# Fitting an antibody to a polysaccharide biosynthesis domain

The target is Polysaccharide biosynthesis domain-containing protein, from Bilateria.

Target sequence: MEGDGFVSDEARSVAFHLQAPAENYVNDPEVEFLWAMKAVEHAEVHFNLVRSVDPRTLRLTEQDDKMYSTFEASFPDFQLSPLIEDQLKSADAKEKWREWMKPLETEVADFNYATLLRIDAAGDYSENNTLIVPRLEFLVIEVARNRRGFNDGLRGKFPPTAAATA

Starting antibody Fv, numbered sequentially along each chain: VH: QVQLVQSGAEVKKPGSSVKVSCKASGYSLSFLVISWVRQAPGQGLEWIGGIFSLFDVANYNAKFQGRVTITVDKSTTTAYMELSSLRSEDTAVYFCARPLDFFSFVGMAVWGQGTTVTVSS VL: DIQMTQSPSSLSASVGDRVTITCKASQSKIYYLAWYQQKPGKAPKFLIYAADKLASGVPDRFSGSGSGTDFTLTISSLQPEDFATYFCQQVGNGRWTFGQGTKLEIK

The predicted pose of the binder on its target:
């Protein structure tokens, strides 16, 4: 179910689909493995970014203001750090997020790409501190984290990886 | 101080299966990719397969496709490699290996001590 | 699959010599290339990652270079502890592949 809507073209993004619902992707473990590698690369780029600049000044998309205002209206009780998995992954939550995404799908390319999101905003990416979410959910949650100060403490923490310098 | 500790040596009959474990200890669980590599006596290194534990997605060397299953139990920080339909050519030392950290996922920076599997009639 | 061919398969050299080992990929779709050192009865030791970067604790007499399909490991002045078997390893198309190995022996 949760992977069925995430088939997308890969021509415009460094991100990729995990557990892709399309039959072609599910039946080829090598393709799924390559998609996983690309999701980790995306996470590295993001983490280097939020550690190198003042997160409160950061824009992730041209749609940040629209995403944030509609997120505040639709998800007033959403916990930004640590994330509560049921607010993202329960059947009710998935339906609500899908409805929220609909008007943004034509404005944000790669809106449904599977994306790594830190559970605790004060931590690094690690297996125990990472969830997989659609790109659009990642974007709005990280915009909200930036604007509400959850990412303020990351500068100067966690040494950057060598792969991020390319 | 990342250590990978593998299960002990095994002696198996042809046609049976072996399941080797690889447990991370003394450290945080950056199991992004766990690889299994074997080395037959006097031979080079042969990649068997690997798993992205976070995504639960495995890929295998085509030579082993259909006979090998690689899994991770995240609750115990333990990876497993099961090889079925064993034959004498599967006699080797089996290693698990992982990258140093989450973003450096392609190198095999940390290796287990190896598990000797002997297949004899 | 991407095949990795190392040259030479074996090499004799003396302490102090400069040694070069090459690794050639059958295709240019390599995501990363690494080098490993292995002594008999031991697990491989991580030596070079991303083609040209030294792993932690590796002496600076080791260096890596190359891109595309052609990669080189160089030891600028051999030491007694450097006599071992060396393997290159690629990551590409979601698969890891080792070269067949180069055995470096004392002359």
């Amino acid at each position: 179910m949760e992977g069925d809507g995430f088939v997308s073209d890969e021509a415009r993004s460094v991100a990729f689909h995990l557990q892709a619902p399309a039959e072609n992707y599910v039946n080829d473990p090598e393709v799924e493995f390559l998609w996983a590698m690309k999701a980790v690369e995306h996470a590295e780029v993001h983490f280097n970014l939020v550690r190198s600049v003042d997160p409160r000044t950061l824009r992730l998309t041209e749609q940040d203001d629209k995403m944030y205002s509609t997120f505040e209206a639709s998800f007033p009780d959403f916990q930004l750090s640590p994330l509560i998995e049921d607010q993202l992954k329960s059947a009710d939550a998935k339906e609500k997020w899908r409805e929220w995404m609909k008007p943004l799908e034509t404005e944000v390319a790669d809106f449904n790409y599977a994306t790594l999101l830190r559970i605790d905003a004060a931590g690094d990416y690690s297996e125990n501190n990472t969830l997989i979410v659609p790109r659009l959910e990642f974007l709005v949650i990280e915009v909200a984290r930036n604007r509400r100060g959850f990412n303020d403490g990351l500068r100067g923490k966690f040494p950057p990886t060598a792969a991020a310098t390319a | 101080q990342v250590q990978l500790v593998q299960s002990g040596a095994e002696v198996k009959k042809p046609g049976s299966s072996v399941k080797v474990s690889c447990k991370a200890s003394g450290y945080s669980l950056s199991f992004l990719v766990i690889s299994w590599v074997r080395q037959a006596p006097g031979q080079g290194l042969e990649w068997i397969g690997g798993i992205f534990s976070l995504f639960d997605v495995a890929n295998y060397n085509a030579k082993f496709q259909g006979r090998v299953t690689i899994t991770v139990d995240k609750s115990t920080t333990t990876a497993y490699m099961e090889l079925s339909s064993l034959r004498s050519e599967d006699t080797a030392v089996y290693f698990c290996a992982r990258p140093l950290d989450f973003f450096s996922f392609v190198g095999m920076a940390v290796w287990g001590q190896g598990t000797t599997v002997t297949v004899s009639s | 699959d991407i095949q990795m061919t190392q040259s030479p398969s074996s090499l004799s050299a003396s302490v102090g010599d400069r040694v070069t080992i090459t690794c050639k990929a059958s295709q240019s779709k390599i995501y990363y290339l690494a080098w490993y050192q292995q002594k008999p009865g031991k697990a491989p030791k991580f030596l070079i990652y991303a083609a040209d970067k030294l792993a932690s604790g590796v002496p600076d007499r080791f260096s890596g270079s190359g891109s595309g399909t052609d990669f080189t490991l160089t030891i600028s002045s051999l030491q007694p502890e450097d006599f071992a078997t060396y393997f290159c390893q690629q990551v590409g198309n979601g698969r890891w592949t080792f070269g067949q190995g180069t055995k470096l022996e004392i002359k």

All structures here are computed rather than measured, as is every verdict on whether a replacement strengthens, weakens or preserves binding.

## Across the heavy-chain loops

Round 1 combines heavy-chain V57→I and F102→Y with light-chain Y32→I. In the starting design, V57 rests against target E32 and F33, F102 meets target V40, L116, Y125 and S126, and Y32 has no consistent partner. Against this baseline, the variant loses heavily on predicted affinity. It cannot be placed reliably on the target, so no contacts reveal which replacement is responsible.

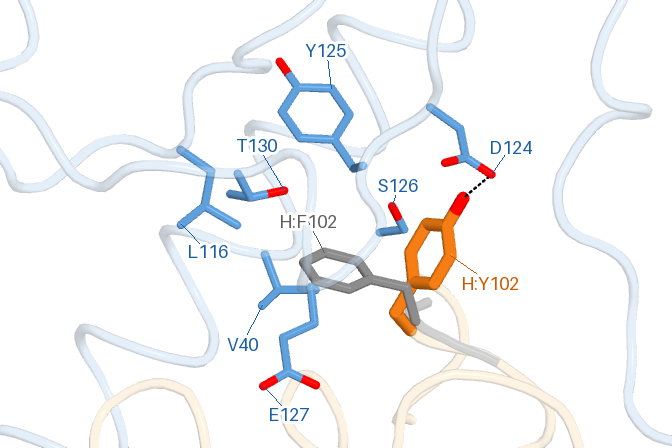
Heavy-chain F102→Y near target V40, L116, Y125 and S126, with the old side chain gray, the new one orange and target residues blue. Throughout, dashed lines are the polar contacts of just the one model drawn; the text counts only contacts that most of the models share.

Round 2 tries heavy-chain V33→F, where the valine only grazes the target's own F33. The replacement seems favorable to predicted binding, and it joins the baseline. The two phenylalanines now sit against each other, although heavy-chain F102 loses touch with target V40. The larger ring probably fills a gap that valine could not span.

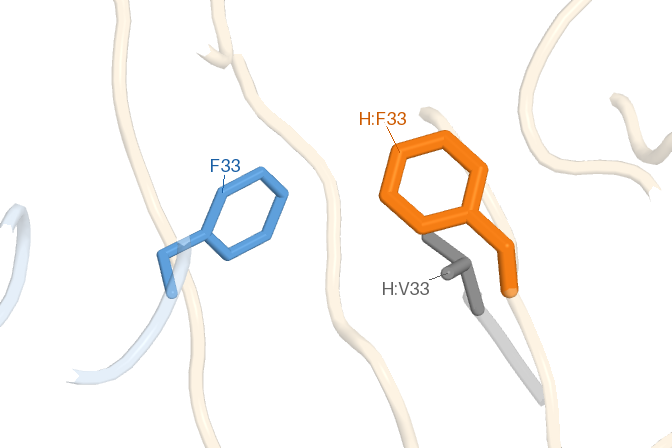
Heavy-chain V33→F beside target F33.

Round 3 makes heavy-chain L54→V and L100→V plus light-chain N93→Q. L54 lies against target L116, T130 and I132, L100 meets target A163, and N93 brushes target L34. With these introduced, computed affinity falls sharply, and the baseline stands. Both valines merely skim the target, and the glutamine remains as peripheral as the asparagine. Shortening two leucines plausibly loosens the packing, though the three effects cannot be separated.

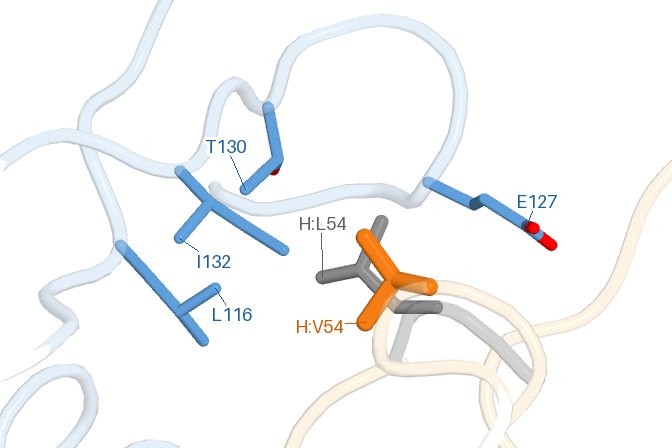
Heavy-chain L54→V with target L116, E127, T130 and I132.

## CDR-L3 and CDR-H2 along the target helix

Round 4 tests light-chain R95→H, replacing an arginine that forms a salt bridge with target E30. The target is expected to find this binder an essentially unchanged partner, so the baseline keeps arginine. Histidine makes a hydrogen bond to the same glutamate, which suggests that a polar partner is enough here, even without a full positive charge.

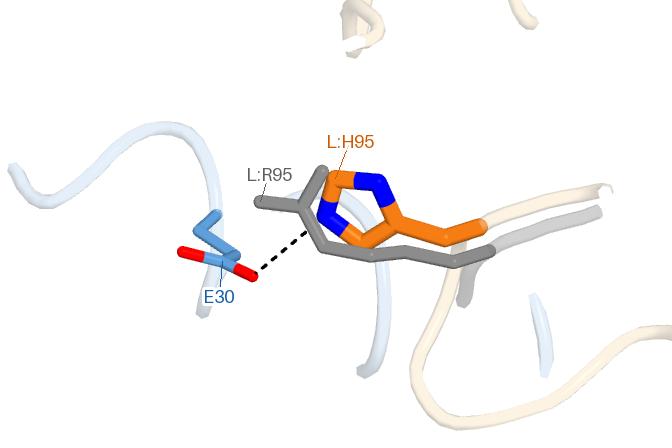
Light-chain R95→H next to target E30.

Round 5 turns to heavy-chain F52→M, where the ring covers target F33, A36 and M37. The variant loses to the baseline on predicted affinity and is set aside. Methionine reaches the same residues, and heavy-chain F55 even gains contact with target V40, so the contacts alone do not explain the loss. A flexible chain may fit this patch less snugly than a flat, rigid ring.

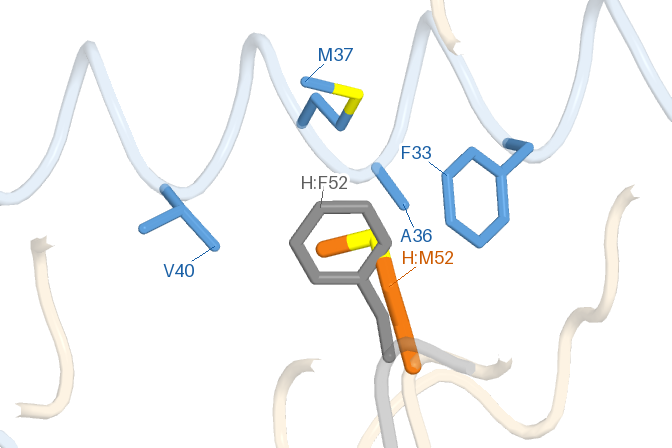
Heavy-chain F52→M with target F33, A36, M37 and V40.

Round 6 groups heavy-chain F52→V, A58→R and N59→H. F52 covers that same helical patch, A58 lightly touches target P29 and F33, and N59 leans on target F33. In the model, the trio appears strongly unfavorable to binding and is dropped. No dependable bound arrangement emerges. Losing the ring may contribute, as in round 5, but the two bulkier neighbors could also interfere.

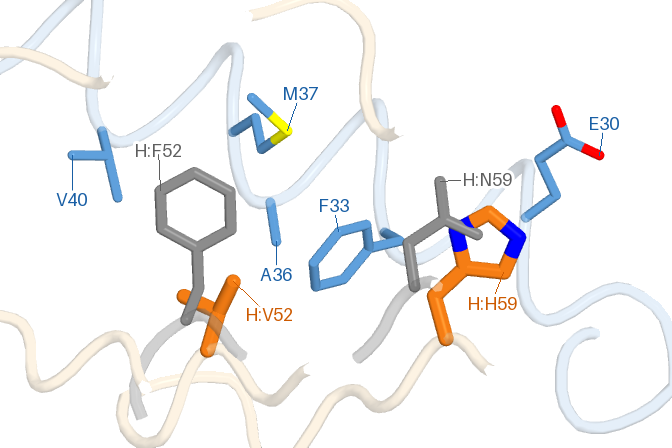
Heavy-chain F52→V and N59→H near target E30, F33, A36 and M37.

Round 7 brings together heavy-chain G50→Y and L54→E with light-chain G94→I. Both glycines just reach target F33, G94 also skims target L34 and M37, and L54 sits on target L116, T130 and I132. With these in place, predicted affinity drops steeply, leaving the baseline as it is. The complex is too uncertain to read contacts from. Crowding where the glycines were and a charge on a largely nonpolar patch are both possible causes.

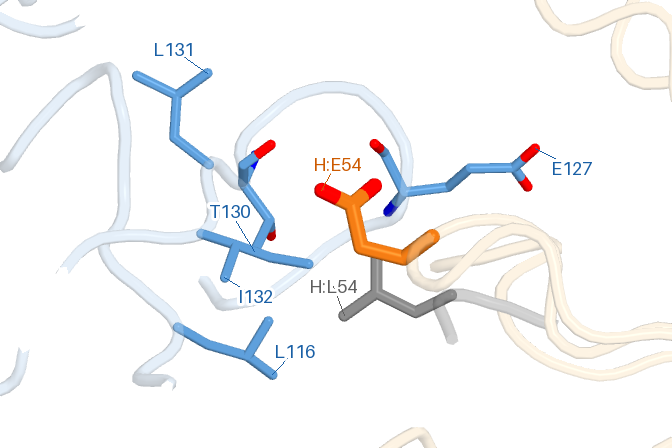
Heavy-chain L54→E among target L116, E127, T130 and I132.

## CDR-L2 and CDR-H3

Round 8 makes light-chain L54→D, at a leucine with no regular contact with the target. The variant roughly ties the baseline on computed affinity and is not kept. Aspartate finds no partner either, so this position probably lies too far from the interface for its charge to matter much.

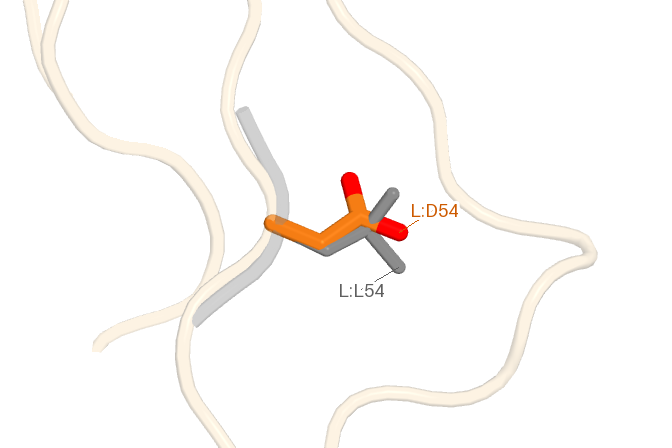
Light-chain L54→D, with the old binder laid onto the new pose and no target residue near enough to draw.

Round 9 tries heavy-chain V106→Y, at another residue lacking a consistent partner. The prediction is favorable to binding, and this variant becomes the baseline. Tyrosine settles against target M37 and hydrogen-bonds to target E41. Elsewhere, heavy-chain S30 gains a hydrogen bond to target E127, and heavy-chain F55 and F102 regain target V40. Tyrosine likely suits this spot because it offers a ring to the methionine and a hydroxyl to the glutamate, both beyond valine's reach.

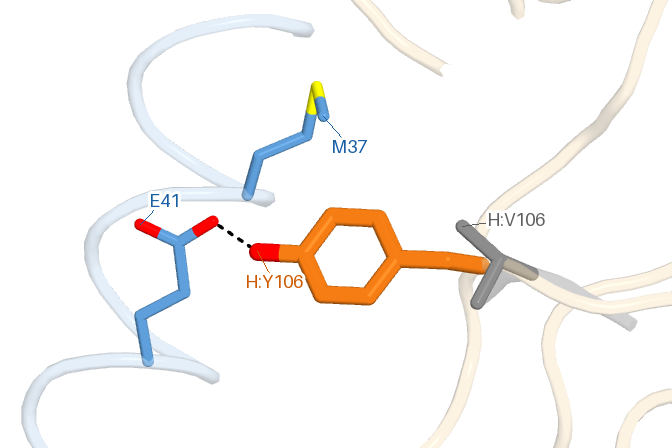
Heavy-chain V106→Y with target M37 and E41.

Round 10 tests heavy-chain F102→S, where the ring lies against target V40, L116 and Y125. With serine introduced, modelled affinity falls a long way, so phenylalanine stays. Serine holds no lasting contact. Other heavy-chain residues adjust: F52 picks up target V40 as F55 loses it, and S30 gives up its hydrogen bond to target E127. Nothing appears to compensate for the nonpolar surface the ring buried.

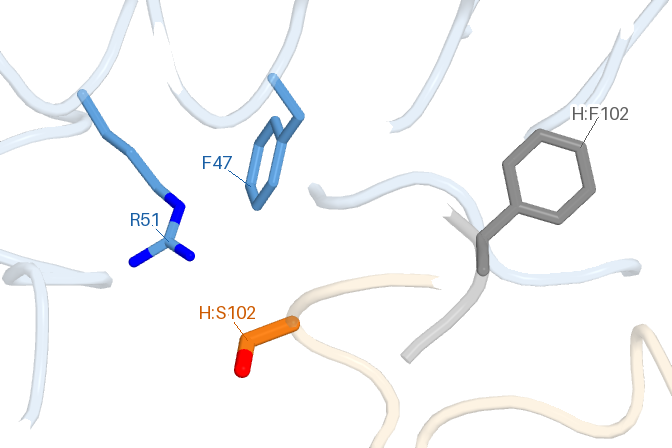
Heavy-chain F102→S with target F47 and R51, the old binder laid onto the new pose.

## CDR-L3 and CDR-H1

Round 11 makes light-chain W96→M, replacing a tryptophan that presses against target F33. The target is predicted to find this binder a much looser partner, and the baseline is retained. Methionine makes no stable contact, while heavy-chain S30 loses its hydrogen bond to target E127 and heavy-chain F55 loses target V40. The broad indole probably both covers target F33 and helps seat the rest of the antibody.

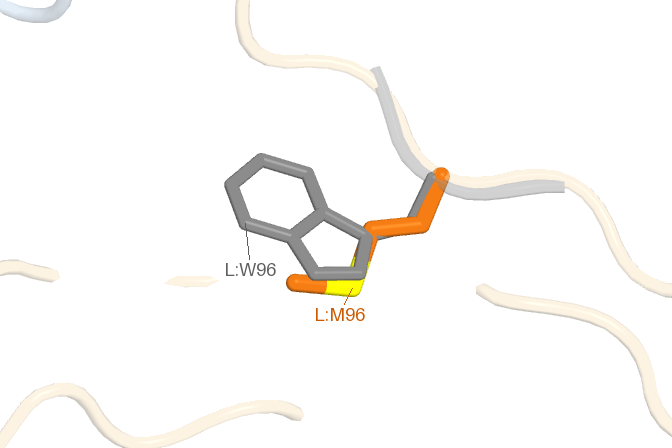
Light-chain W96→M, with the old binder overlaid on the new pose and no target residue close enough to show.

Round 12 tries heavy-chain F31→S, where phenylalanine only brushes target E127. On predicted affinity, the variant about ties the baseline, which stays unchanged. Serine touches that glutamate just as lightly. Heavy-chain L54 gains target I132, while heavy-chain S30 loses its hydrogen bond to target E127. This ring apparently buries too little to be missed.

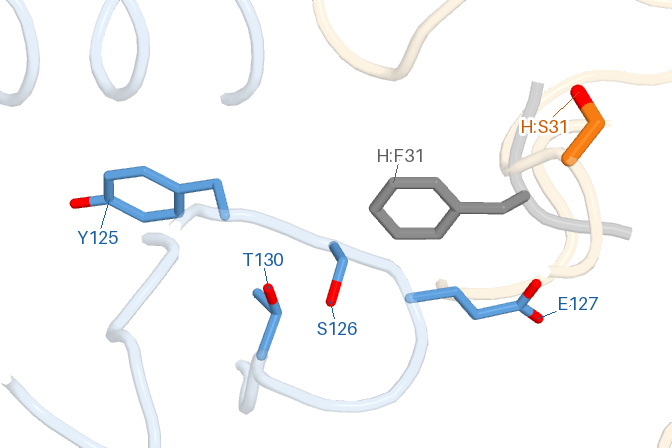
Heavy-chain F31→S near target Y125, S126, E127 and T130.

Round 13 combines heavy-chain S30→N and F31→S with light-chain R95→H. S30 touches and hydrogen-bonds to target E127, F31 grazes it, and R95 has its salt bridge with target E30. Together they seem favorable to computed binding, and all three enter the baseline.

Heavy-chain N30 now hydrogen-bonds to the backbone of target Y125 and rests on target S126. Heavy-chain S31 has no regular partner, and light-chain H95 hydrogen-bonds to target E30. Heavy-chain L32, F52 and L54 gain target E127, V40 and I132 respectively, while heavy-chain F102 loses target V40. Asparagine's longer reach is a tempting explanation, since the other replacements each tied alone. It is never tested by itself, however, so the credit belongs to the combination.

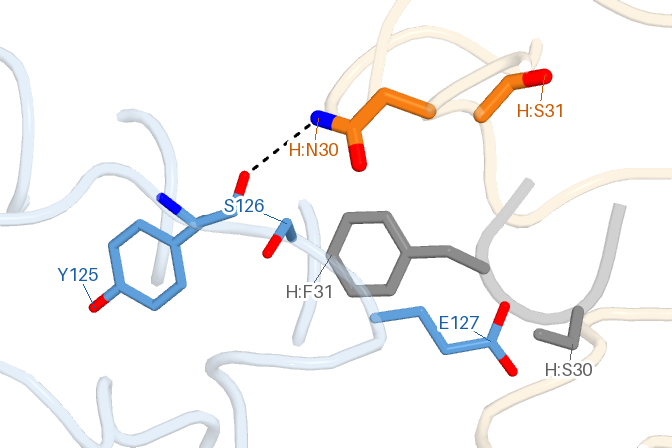
Heavy-chain S30→N and F31→S beside target Y125, S126 and E127, the old binder laid onto the new pose.

## Around the target loop at Y125 to E127

Round 14 makes heavy-chain L54→Q and D101→Y plus light-chain A55→V. L54 contacts target E127, T130 and I132, while the other two have no steady partners. With these introduced, predicted affinity falls sharply, and none is kept. The antibody shifts on the target. Glutamine retains only target E127, tyrosine reaches target E44, F47 and D124, and valine stays unengaged. Heavy-chain F102 leaves target L116 and Y125 for R51. The new contacts may come at the expense of better-fitting ones, though no single replacement can be blamed.

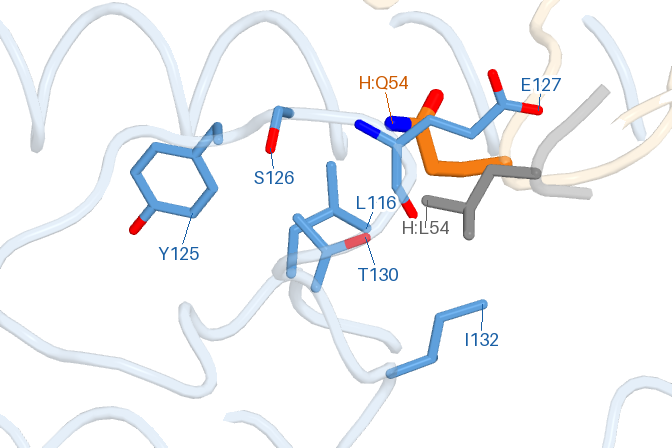
Heavy-chain L54→Q with target L116, E127, T130 and I132.

Round 15 tests heavy-chain F102→H, where the ring currently meets target L116, Y125, S126 and T130. The target is expected to find this a looser partner, so the baseline holds. Histidine keeps target Y125 and S126 and adds a hydrogen bond to target D124, but lets go of L116 and T130. Heavy-chain N30 also loses its bond to the target backbone. A smaller, more polar ring seems a poor trade for hydrophobic packing here.

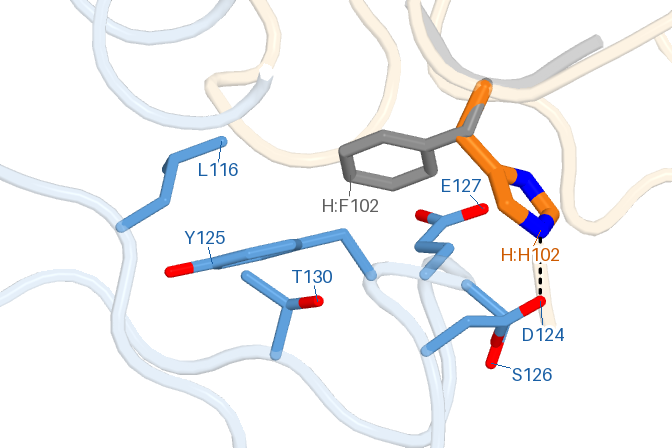
Heavy-chain F102→H near target L116, D124, Y125 and S126.

Round 16 groups heavy-chain S53→T and V57→Y with light-chain S56→T. S53 hydrogen-bonds to target E127, V57 rests on target E32 and F33, and S56 skims target A166. The variant loses to the baseline on predicted affinity and is discarded. Both heavy-chain replacements keep their partners, the light-chain threonine brushes target A162, and heavy-chain L54 slips off target E127. Extra bulk may nudge CDR-H2, but such similar contacts offer no clear explanation.

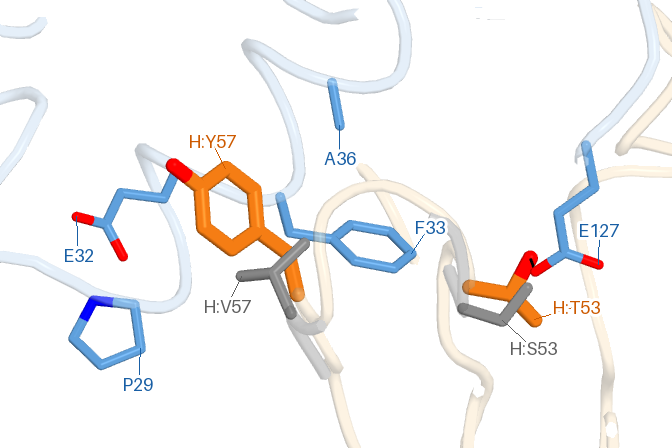
Heavy-chain V57→Y and S53→T with target P29, E32, F33, A36 and E127.

## What this target wants from a binder

The best design overall comes from round 13, with a confidently modelled interface and far better predicted binding than the start. It carries heavy-chain S30→N, F31→S, V33→F and V106→Y, plus light-chain R95→H.

Final sequence: VH: QVQLVQSGAEVKKPGSSVKVSCKASGYSLNSLFISWVRQAPGQGLEWIGGIFSLFDVANYNAKFQGRVTITVDKSTTTAYMELSSLRSEDTAVYFCARPLDFFSFYGMAVWGQGTTVTVSS VL: DIQMTQSPSSLSASVGDRVTITCKASQSKIYYLAWYQQKPGKAPKFLIYAADKLASGVPDRFSGSGSGTDFTLTISSLQPEDFATYFCQQVGNGHWTFGQGTKLEIK

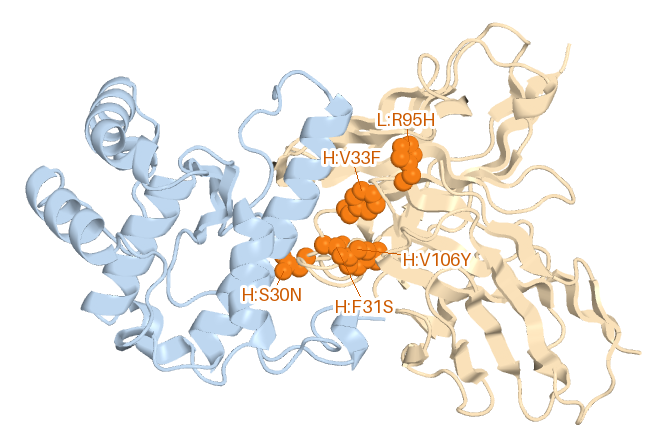
The whole final complex, with the target pale blue, the binder pale orange and side chains that differ from the start as orange spheres.

The predictions favor aromatic side chains along the target helix. Target F33 is best served by phenylalanines at heavy-chain 33 and 52 and tryptophan at light-chain 96. Tyrosine at heavy-chain 106 adds a hydrogen bond to target E41. Heavy-chain F55, F103 and F105 surround target V40, although no round tests them.

Near target L116 and Y125, the predictions favor phenylalanine at heavy-chain 102 over serine or histidine. Leucine looks safest at heavy-chain 54, though its alternatives appear only in combinations. The adjoining target loop takes polar partners: heavy-chain N30 for its backbone, and heavy-chain S53 and K74 for E127. Target E30 accepts either arginine or histidine at light-chain 95.

The models argue against trading the central rings for smaller or more flexible side chains, even when that gains a hydrogen bond. Changing several CDR-H2 residues at once also fares poorly. There is more freedom at heavy-chain 31 and light-chain 54, which hardly engage the target and tolerate the polar replacements tried.